# Side-chain chemistry of a minibinder against acylphosphatase-2

The site considered on acylphosphatase-2 mixes exposed hydrophobic side chains with acids, bases and open loop backbone. A binder must cover the nonpolar surface without stranding the polar groups beside it.

Target sequence: MSALTKASGALKSVDYEVFGRVQGVCFRMYTEEEARKLGVVGWVKNTRQGTVTGQVQGPEDKVNAMKSWLSKVGSPSSRIDRTNFSNEKEISKLDFSGFSTRY

Starting design, an 87-residue minibinder: MEELMREARDKLERALRAKSFEELRSIMRELSPILKRLNAEVGDEAAERLIEKFEYIVDREEDFWRLRQYALDMAELAMYLVRRAAQ

Predicted structure:
Amino acid sequence: MSALTKASGALKSVDYEVFGRVQGVCFRMYTEEEARKLGVVGWVKNTRQGTVTGQVQGPEDKVNAMKSWLSKVGSPSSRIDRTNFSNEKEISKLDFSGFSTRY
Amino acid sequence: MEELMREARDKLERALRAKSFEELRSIMRELSPILKRLNAEVGDEAAERLIEKFEYIVDREEDFWRLRQYALDMAELAMYLVRRAAQ
Repeated sequence: MSALTKASGALKSVDYEVFGRVQGVCFRMYTEEEARKLGVVGWVKNTRQGTVTGQVQGPEDKVNAMKSWLSKVGSPSSRIDRTNFSNEKEISKLDFSGFSTRY
Repeated sequence: MEELMREARDKLERALRAKSFEELRSIMRELSPILKRLNAEVGDEAAERLIEKFEYIVDREEDFWRLRQYALDMAELAMYLVRRAAQ
């Protein structure tokens, strides 16, 4: 049983794309760790365009915390120029069992 | 620090060429103490958790492609921590 099944409030889903110096700085690994710490699920991937993209799902307050991290913090030594969020919506259940790196 | 960078890069190359689970697991077991030594200098809590994750995975991952990716990630984390310790 995950911590997400005991959270109050609505479940949210959001897609993201992070622009900047975000590849070659372990961004994906640190994203996984932050997601695990917050108890959100989804995935993260490097793109051929040099960005980092993915999807985050979980309780609204945890998704908001993850959005803040993805737009303002990132991995140490990364430089986030901007982050786009899209397809933000309420969902009735999680589509993932954990948070993973896609290749 | 330059010796550790060379060592991490050598292990990355070995992981790319590895042809067996045993080879990949050996590489990961060699990287674990290197990562811990590096993070003792850096003091990164997230890196500490990532190292613990890798140590948990090394004997439990049954997909060869995924195990190789974890070994590559460990080597990349090592090189990253070398650069941060040098700053």

All structures and outcomes here come from computational prediction, not measurement. Each round mutates the best design so far, called the reference, and is compared with it.

Initially, the binder's third and fourth helices lie against a target helix bearing Met29, Tyr30, Glu32 and Glu33. The fourth also reaches target Cys26, Pro76 and Tyr103, all in loops. Mutated positions always belong to the binder.

## 1. Leu50 to Met and Arg84 to Gln

With Leu50 to Met and Arg84 to Gln, predicted binding deteriorates sharply versus the reference. In the third helix, Met50 covers target Met29 and Tyr30 as leucine did. In the fourth, Gln84 hydrogen-bonds to target Ser77, giving up arginine's hydrogen bond to Tyr30 and its packing against Pro76. Either methionine's flexibility or glutamine's shorter reach could be responsible.

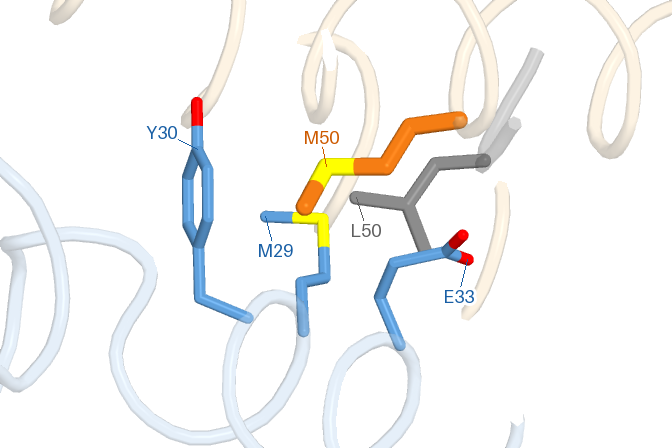
Leu50 to Met beside target Met29, Tyr30 and Glu33, with the old side chain gray, the new one orange and target residues blue. The close-ups each come from a single predicted structure, whose polar contacts are dashed; the text counts only contacts that most of the models share.

## 2. Ala46 to Thr

By the model's reckoning, the Ala46 to Thr variant binds about as well as the reference. Both residues rest against target Tyr30 and Glu33 from the third helix, while contacts elsewhere are both gained and lost. There seems to be room for a slightly larger group but no reward, and alanine stays.

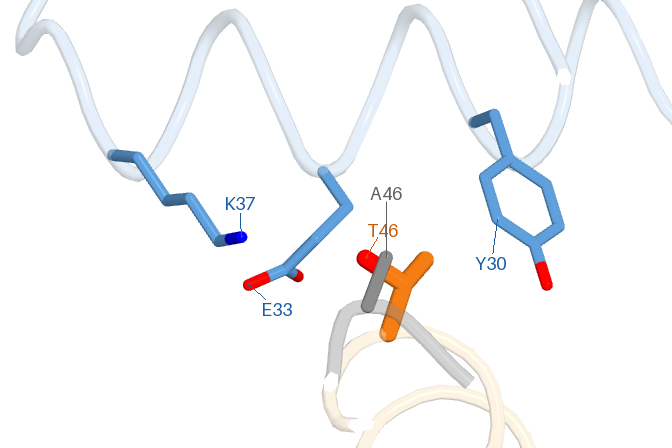
Ala46 to Thr with target Tyr30, Glu33 and Lys37.

## 3. Tyr70 to Lys

Relative to the reference, Tyr70 to Lys makes the predicted interaction stronger. The tyrosine, on the fourth helix, had no stable partner, whereas lysine grazes target Glu32 and Tyr103. A positive charge near that glutamate plausibly helps. So may changes elsewhere: binder Arg49 forms a salt bridge with target Glu33, and binder Glu76 hydrogen-bonds to the backbone of target Val25, although binder Tyr80 loses contacts. Lys70 is carried forward.

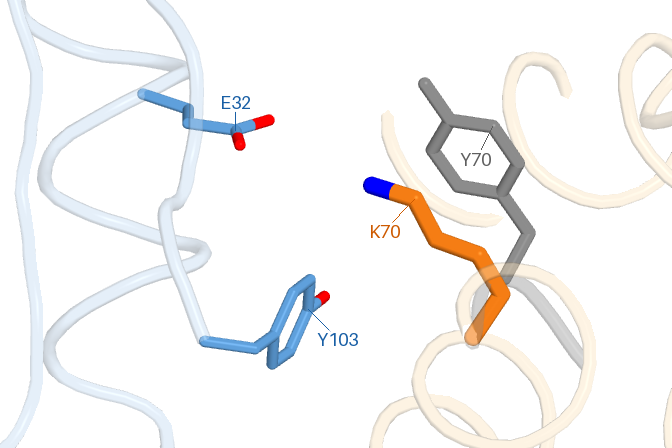
Tyr70 to Lys with target Glu32 and Tyr103.

## 4. Arg49 to Asp

With Arg49 to Asp, predicted binding falls far below that of the reference. The third-helix arginine lay against target Glu33 and paired with its charge, despite the nearby positive Arg36. The variant cannot be placed reliably on the target, so its contacts are unknown, but repulsion between aspartate and Glu33 is a reasonable inference.

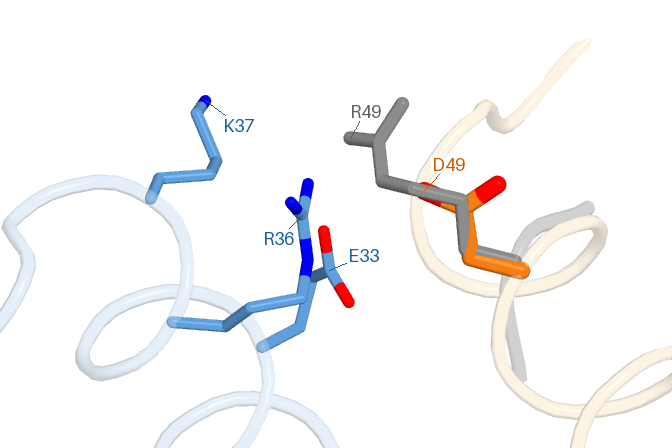
Arg49 to Asp, laid onto the earlier design's pose, with target Glu33, Arg36 and Lys37.

## 5. Arg49 to Leu

The Arg49 to Leu variant is computed to be a much weaker binder than the reference. Leucine finds no lasting partner where arginine engaged target Glu33. Since a neutral residue also fares badly, repulsion cannot be the whole explanation at this position; arginine's length and positive charge probably contribute in their own right.

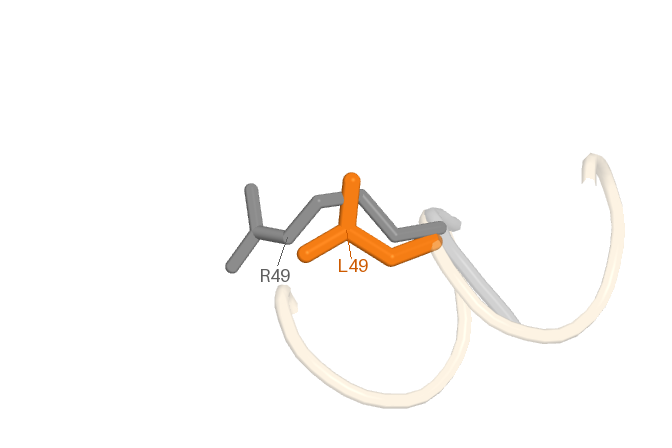
Arg49 to Leu, with the old binder laid onto the new pose and no target residue close enough to draw.

## 6. Asp73 to Tyr

Relative to the reference, Asp73 to Tyr makes the modelled interaction far weaker. From the fourth helix, aspartate formed a salt bridge with target Arg28 and a hydrogen bond with Tyr103. Tyrosine still touches target Met29 and Tyr103 but makes neither polar link, and binder Phe54 and Glu76 lose contact with Met29. The ring appears to remove a well-matched charge while disturbing its neighbors.

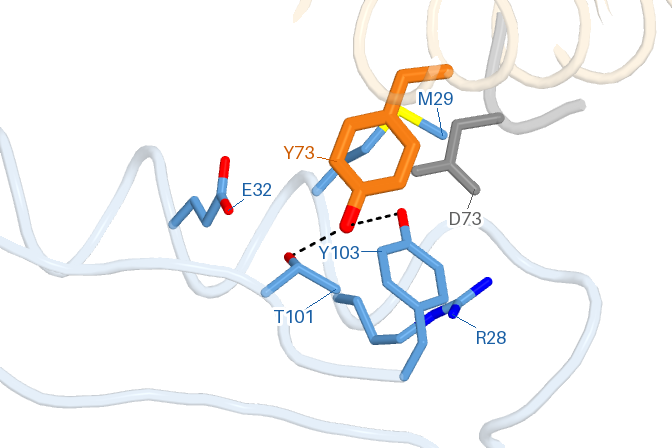
Asp73 to Tyr with target Arg28, Met29, Glu32, Thr101 and Tyr103.

## 7. Leu50 to Ile

With Leu50 to Ile, predicted binding improves over the reference. Isoleucine keeps target Met29 and Tyr30 and adds Glu33, which binder Ala46 relinquishes, while binder Leu77 gains target Cys26. The two isomers are similarly hydrophobic, so the benefit probably lies in shape, with branching nearer the backbone suiting this surface. Ile50 joins the reference.

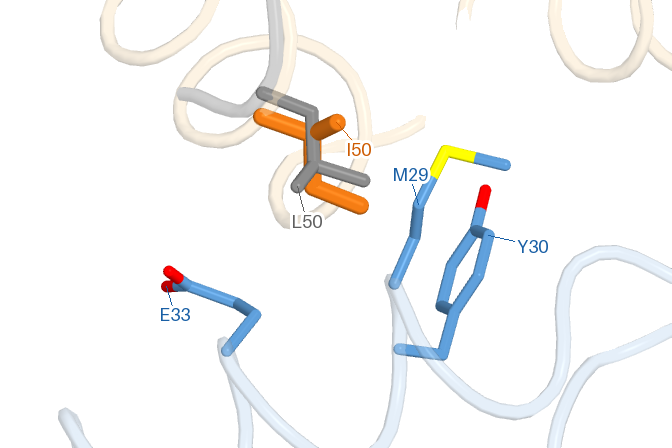
Leu50 to Ile with target Met29, Tyr30 and Glu33.

## 8. Arg49 to Met and Tyr80 to Phe

By the model's reckoning, the variant combining Arg49 to Met with Tyr80 to Phe is a far weaker binder than the reference. No dependable pose emerges. Methionine removes the charge that paired with target Glu33, and phenylalanine removes the hydroxyl from a fourth-helix ring that rested on target Pro76. Earlier rounds make position 49 the natural suspect, but the effects are not separated.

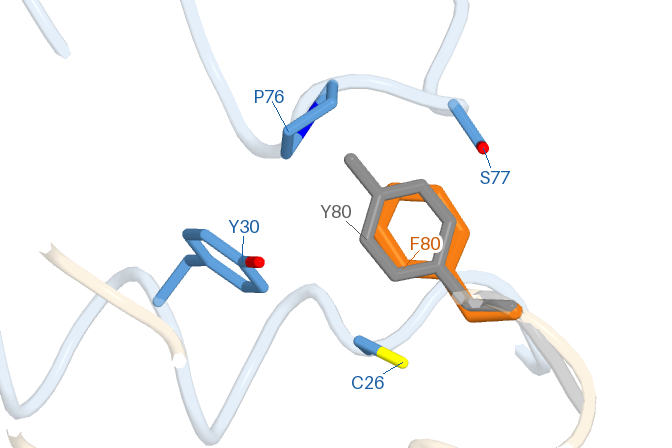
Tyr80 to Phe, laid onto the earlier design's pose, with target Cys26, Tyr30, Pro76 and Ser77.

## 9. Trp65 to Tyr and Tyr80 to His

Relative to the reference, Trp65 to Tyr with Tyr80 to His strengthens the predicted interaction. Tyr65, on the fourth helix, lies against target Tyr103 as tryptophan did, while residue 80 moves from target Pro76 to Cys26. Elsewhere, binder Lys70 forms a salt bridge with target Glu32, binder Arg84 regains its hydrogen bond to target Tyr30, and binder Arg66 bonds to the backbone of target Thr101. Smaller rings may let the helix settle more closely, though neither mutation can be credited alone. Both are kept.

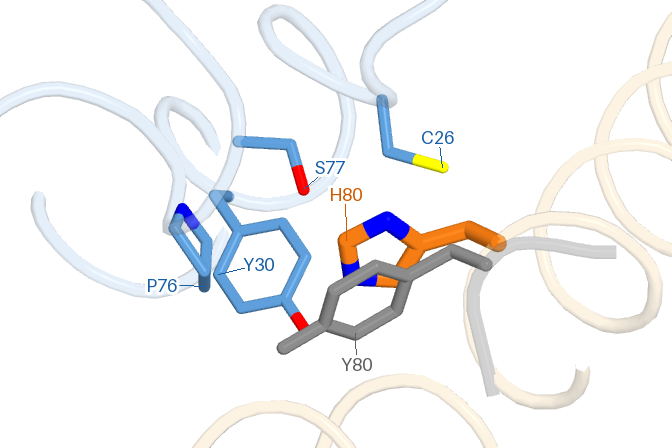
Tyr80 to His with target Cys26, Tyr30, Pro76 and Ser77.

## 10. Ala46 to Gly and Arg84 to Asn

With Ala46 to Gly and Arg84 to Asn, predicted binding deteriorates greatly versus the reference. Glycine lacks the methyl group that met target Tyr30 and tends to destabilize helices. Asparagine only brushes target Ser77, abandoning Tyr30 and Pro76. Both mutations thus withdraw support from Tyr30, and either may account for the loss.

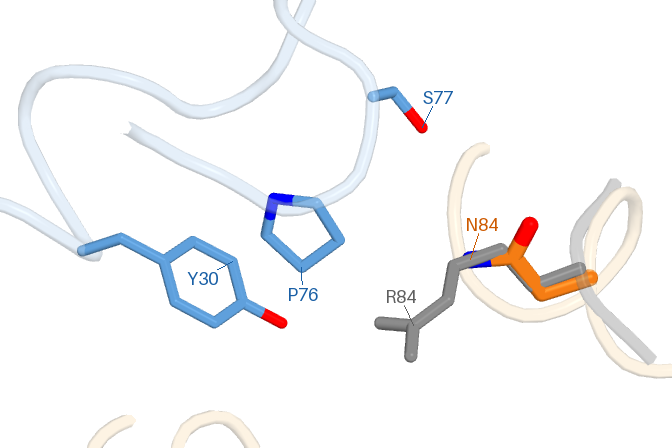
Arg84 to Asn with target Tyr30, Pro76 and Ser77.

## 11. Tyr65 to Arg

The Tyr65 to Arg variant is expected to bind about as well as the reference. Arginine gives up the contact with target Tyr103 and finds no steady replacement. A ring here therefore seems dispensable, perhaps because other binder residues also cover Tyr103. Tyr65 remains.

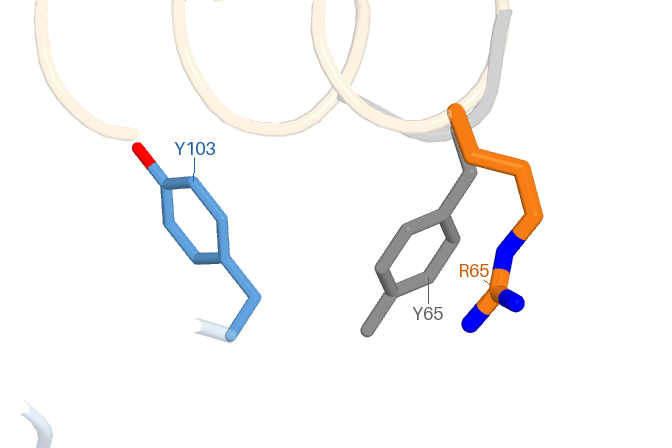
Tyr65 to Arg with target Tyr103.

## 12. Ile50 to Phe

Relative to the reference, Ile50 to Phe makes the predicted interaction weaker. Phenylalanine meets the same target residues, Met29, Tyr30 and Glu33, but binder Arg49 shifts from target Glu33 to the like-charged Arg36. Binder Arg66 and Lys70 also lose their polar links. The ring may be too bulky to sit here without displacing the surrounding interface.

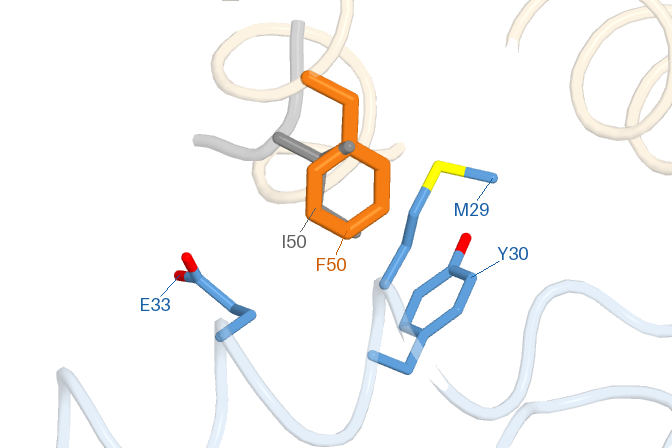
Ile50 to Phe with target Met29, Tyr30 and Glu33.

## 13. Arg66 to His

With Arg66 to His, predicted binding holds steady versus the reference. The fourth-helix arginine lay against target Tyr103 and hydrogen-bonded to the Thr101 backbone; histidine merely skims Tyr103. The salt bridge from binder Lys70 to target Glu32 also lapses. These links may be worth little because water competes for them. The mutation is not adopted.

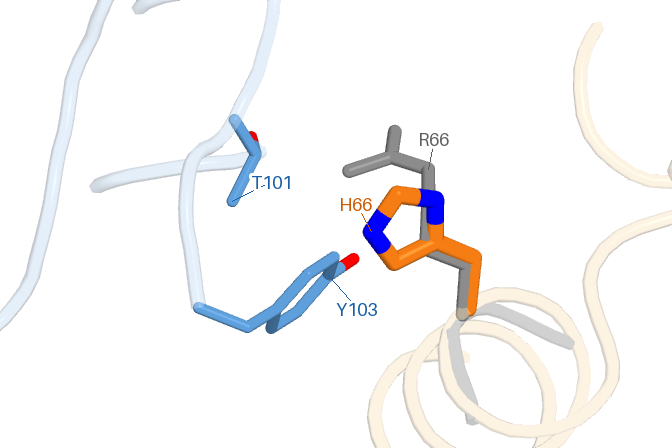
Arg66 to His with target Thr101 and Tyr103.

## 14. Lys53 to Arg

By the model's reckoning, the Lys53 to Arg variant is as good a binder as the reference. This third-helix residue trades a salt bridge with target Glu32 for contact with the positive Arg36. The exchange looks unfavorable, so the contacts do not explain the even outcome. Lysine is retained.

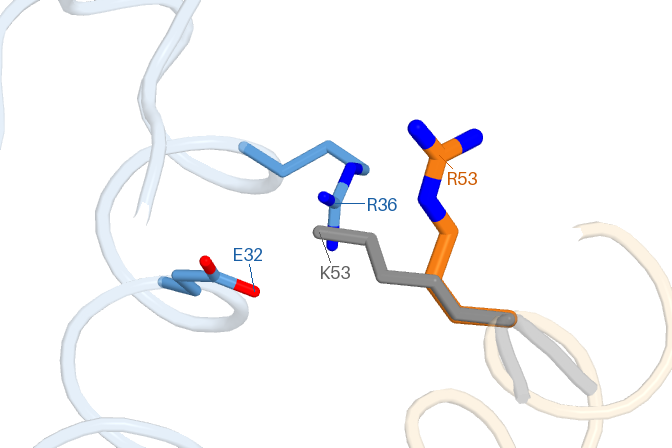
Lys53 to Arg with target Glu32 and Arg36.

## 15. Arg66 to Asn

Relative to the reference, Arg66 to Asn makes the modelled interaction neither stronger nor weaker. Like histidine, asparagine makes only glancing contact with target Tyr103, and the Thr101 hydrogen bond and binder Lys70's salt bridge both disappear. Whatever Lys70 contributes evidently does not require a fixed ion pair. The reference is unchanged.

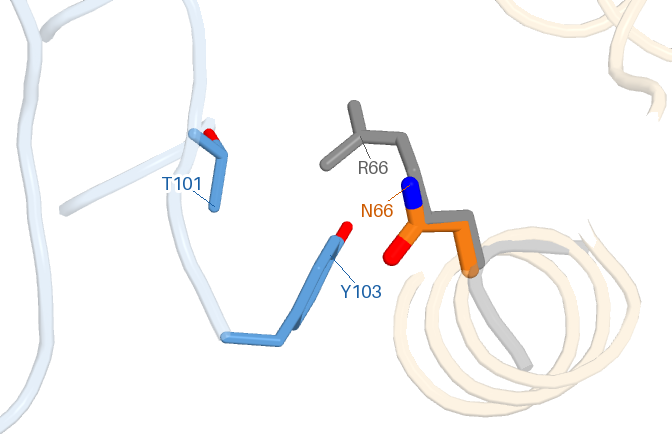
Arg66 to Asn with target Thr101 and Tyr103.

## 16. Ile50 to Leu and His80 to Glu

With Ile50 to Leu and His80 to Glu, predicted binding deteriorates versus the reference. Leucine touches the same target residues as isoleucine, including Glu33, so that contact alone cannot explain isoleucine's earlier advantage. Glu80 keeps target Cys26 and adds a hydrogen bond to Ser77. Undoing round 7 could suffice to explain the decline, leaving glutamate's own effect uncertain.

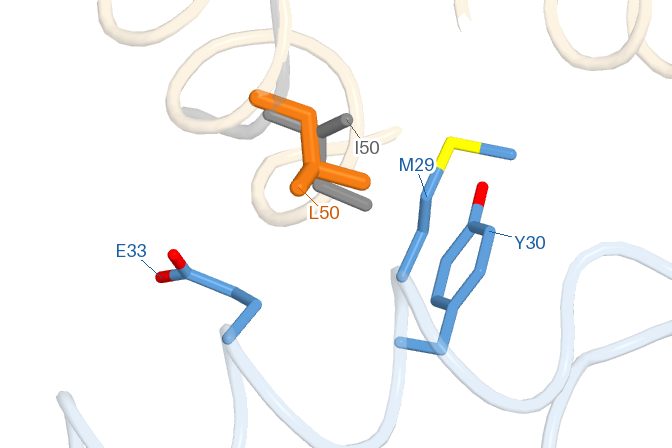
Ile50 to Leu with target Met29, Tyr30 and Glu33.

## 17. Arg66 to Thr

The Arg66 to Thr variant is computed to match the reference in binding. Threonine loses the bond to target Thr101 and only just reaches Tyr103. With histidine and asparagine behaving alike, position 66 appears to need neither length nor charge. Arginine stays, since nothing is gained.

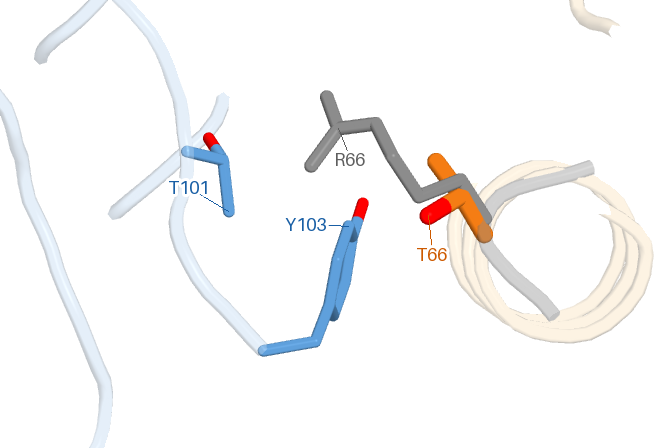
Arg66 to Thr with target Thr101 and Tyr103.

## 18. Gln69 to Asn and His80 to Tyr

Relative to the reference, Gln69 to Asn with His80 to Tyr makes the predicted interaction much weaker. The binder adopts a different pose. Asn69, on the fourth helix, still meets target Tyr103 and adds a hydrogen bond involving backbone, while Tyr80 leaves target Cys26 for Val25 and Ser77. The larger ring may force this shift, although earlier references accommodated it and shortening residue 69 could also contribute.

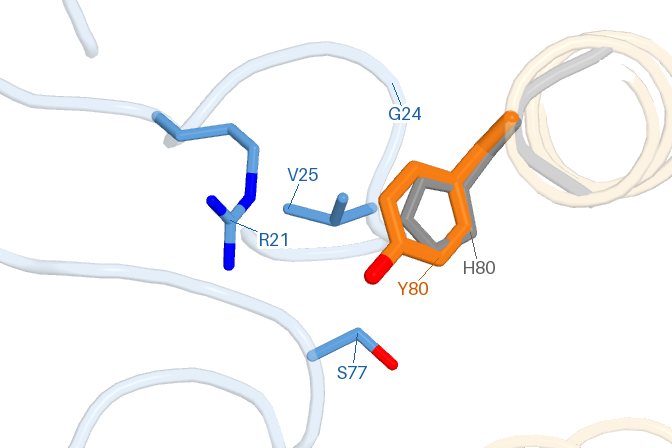
His80 to Tyr, with the old binder laid onto the new pose, beside target Arg21, Gly24, Val25 and Ser77.

## 19. Arg49 to Tyr and Gln69 to Val

With Arg49 to Tyr and Gln69 to Val, predicted binding deteriorates versus the reference. Tyr49 spans target Glu33 and Arg36, and Val69 keeps target Tyr103, but binder Tyr65 loses that ring and binder Arg66 and Lys70 lose their polar links. Removing the positive charge near Glu33 may again matter, though in this reference Arg49 touches it without a salt bridge. Valine's share is unresolved.

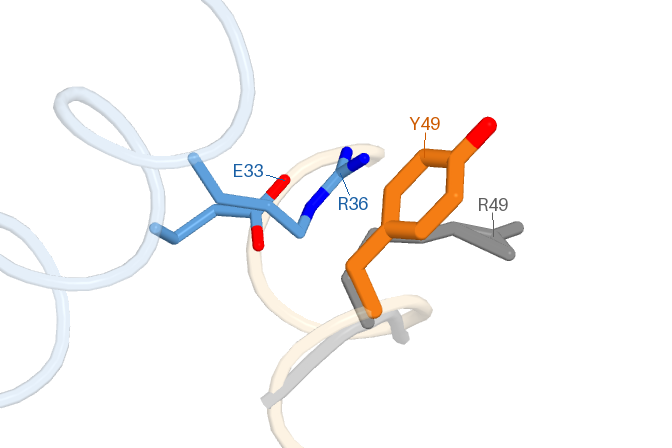
Arg49 to Tyr with target Glu33 and Arg36.

## The resulting design

The best design is that of round 9, combining Leu50 to Ile, Trp65 to Tyr, Tyr70 to Lys and Tyr80 to His. Its interface is modelled with confidence, and it is predicted to bind far better than the starting design.

Final sequence: MEELMREARDKLERALRAKSFEELRSIMRELSPILKRLNAEVGDEAAERIIEKFEYIVDREEDFYRLRQKALDMAELAMHLVRRAAQ

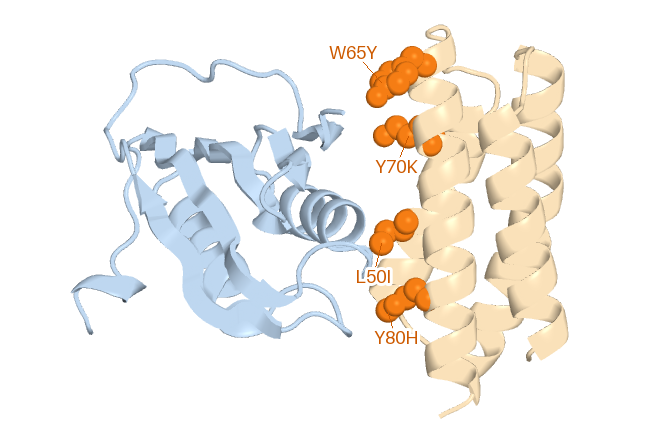
The final complex, with the target pale blue, the binder pale orange and side chains that differ from the start as orange spheres.

## What the target asks of a binder

The predictions favor compact hydrophobic packing on target Met29 and Tyr30. Isoleucine at binder position 50 does better than leucine or phenylalanine, alongside the unvaried Phe54 and Leu77 on Met29. Around this patch they favor matched charges: Arg49 by target Glu33, Asp73 between target Arg28 and Tyr103, and Lys70 near target Glu32.

Support for Arg84 reaching target Tyr30, His80 against target Cys26, and Gln69 on target Tyr103 is less certain, because these positions change only in paired mutations. Positions 65 and 66 tolerate the polar replacements tried, position 46 accepts threonine, and position 53 accepts arginine.

The predictions disfavor acidic or neutral replacements for Arg49, aromatic bulk at positions 50 and 73, and, more tentatively, shortening Arg84.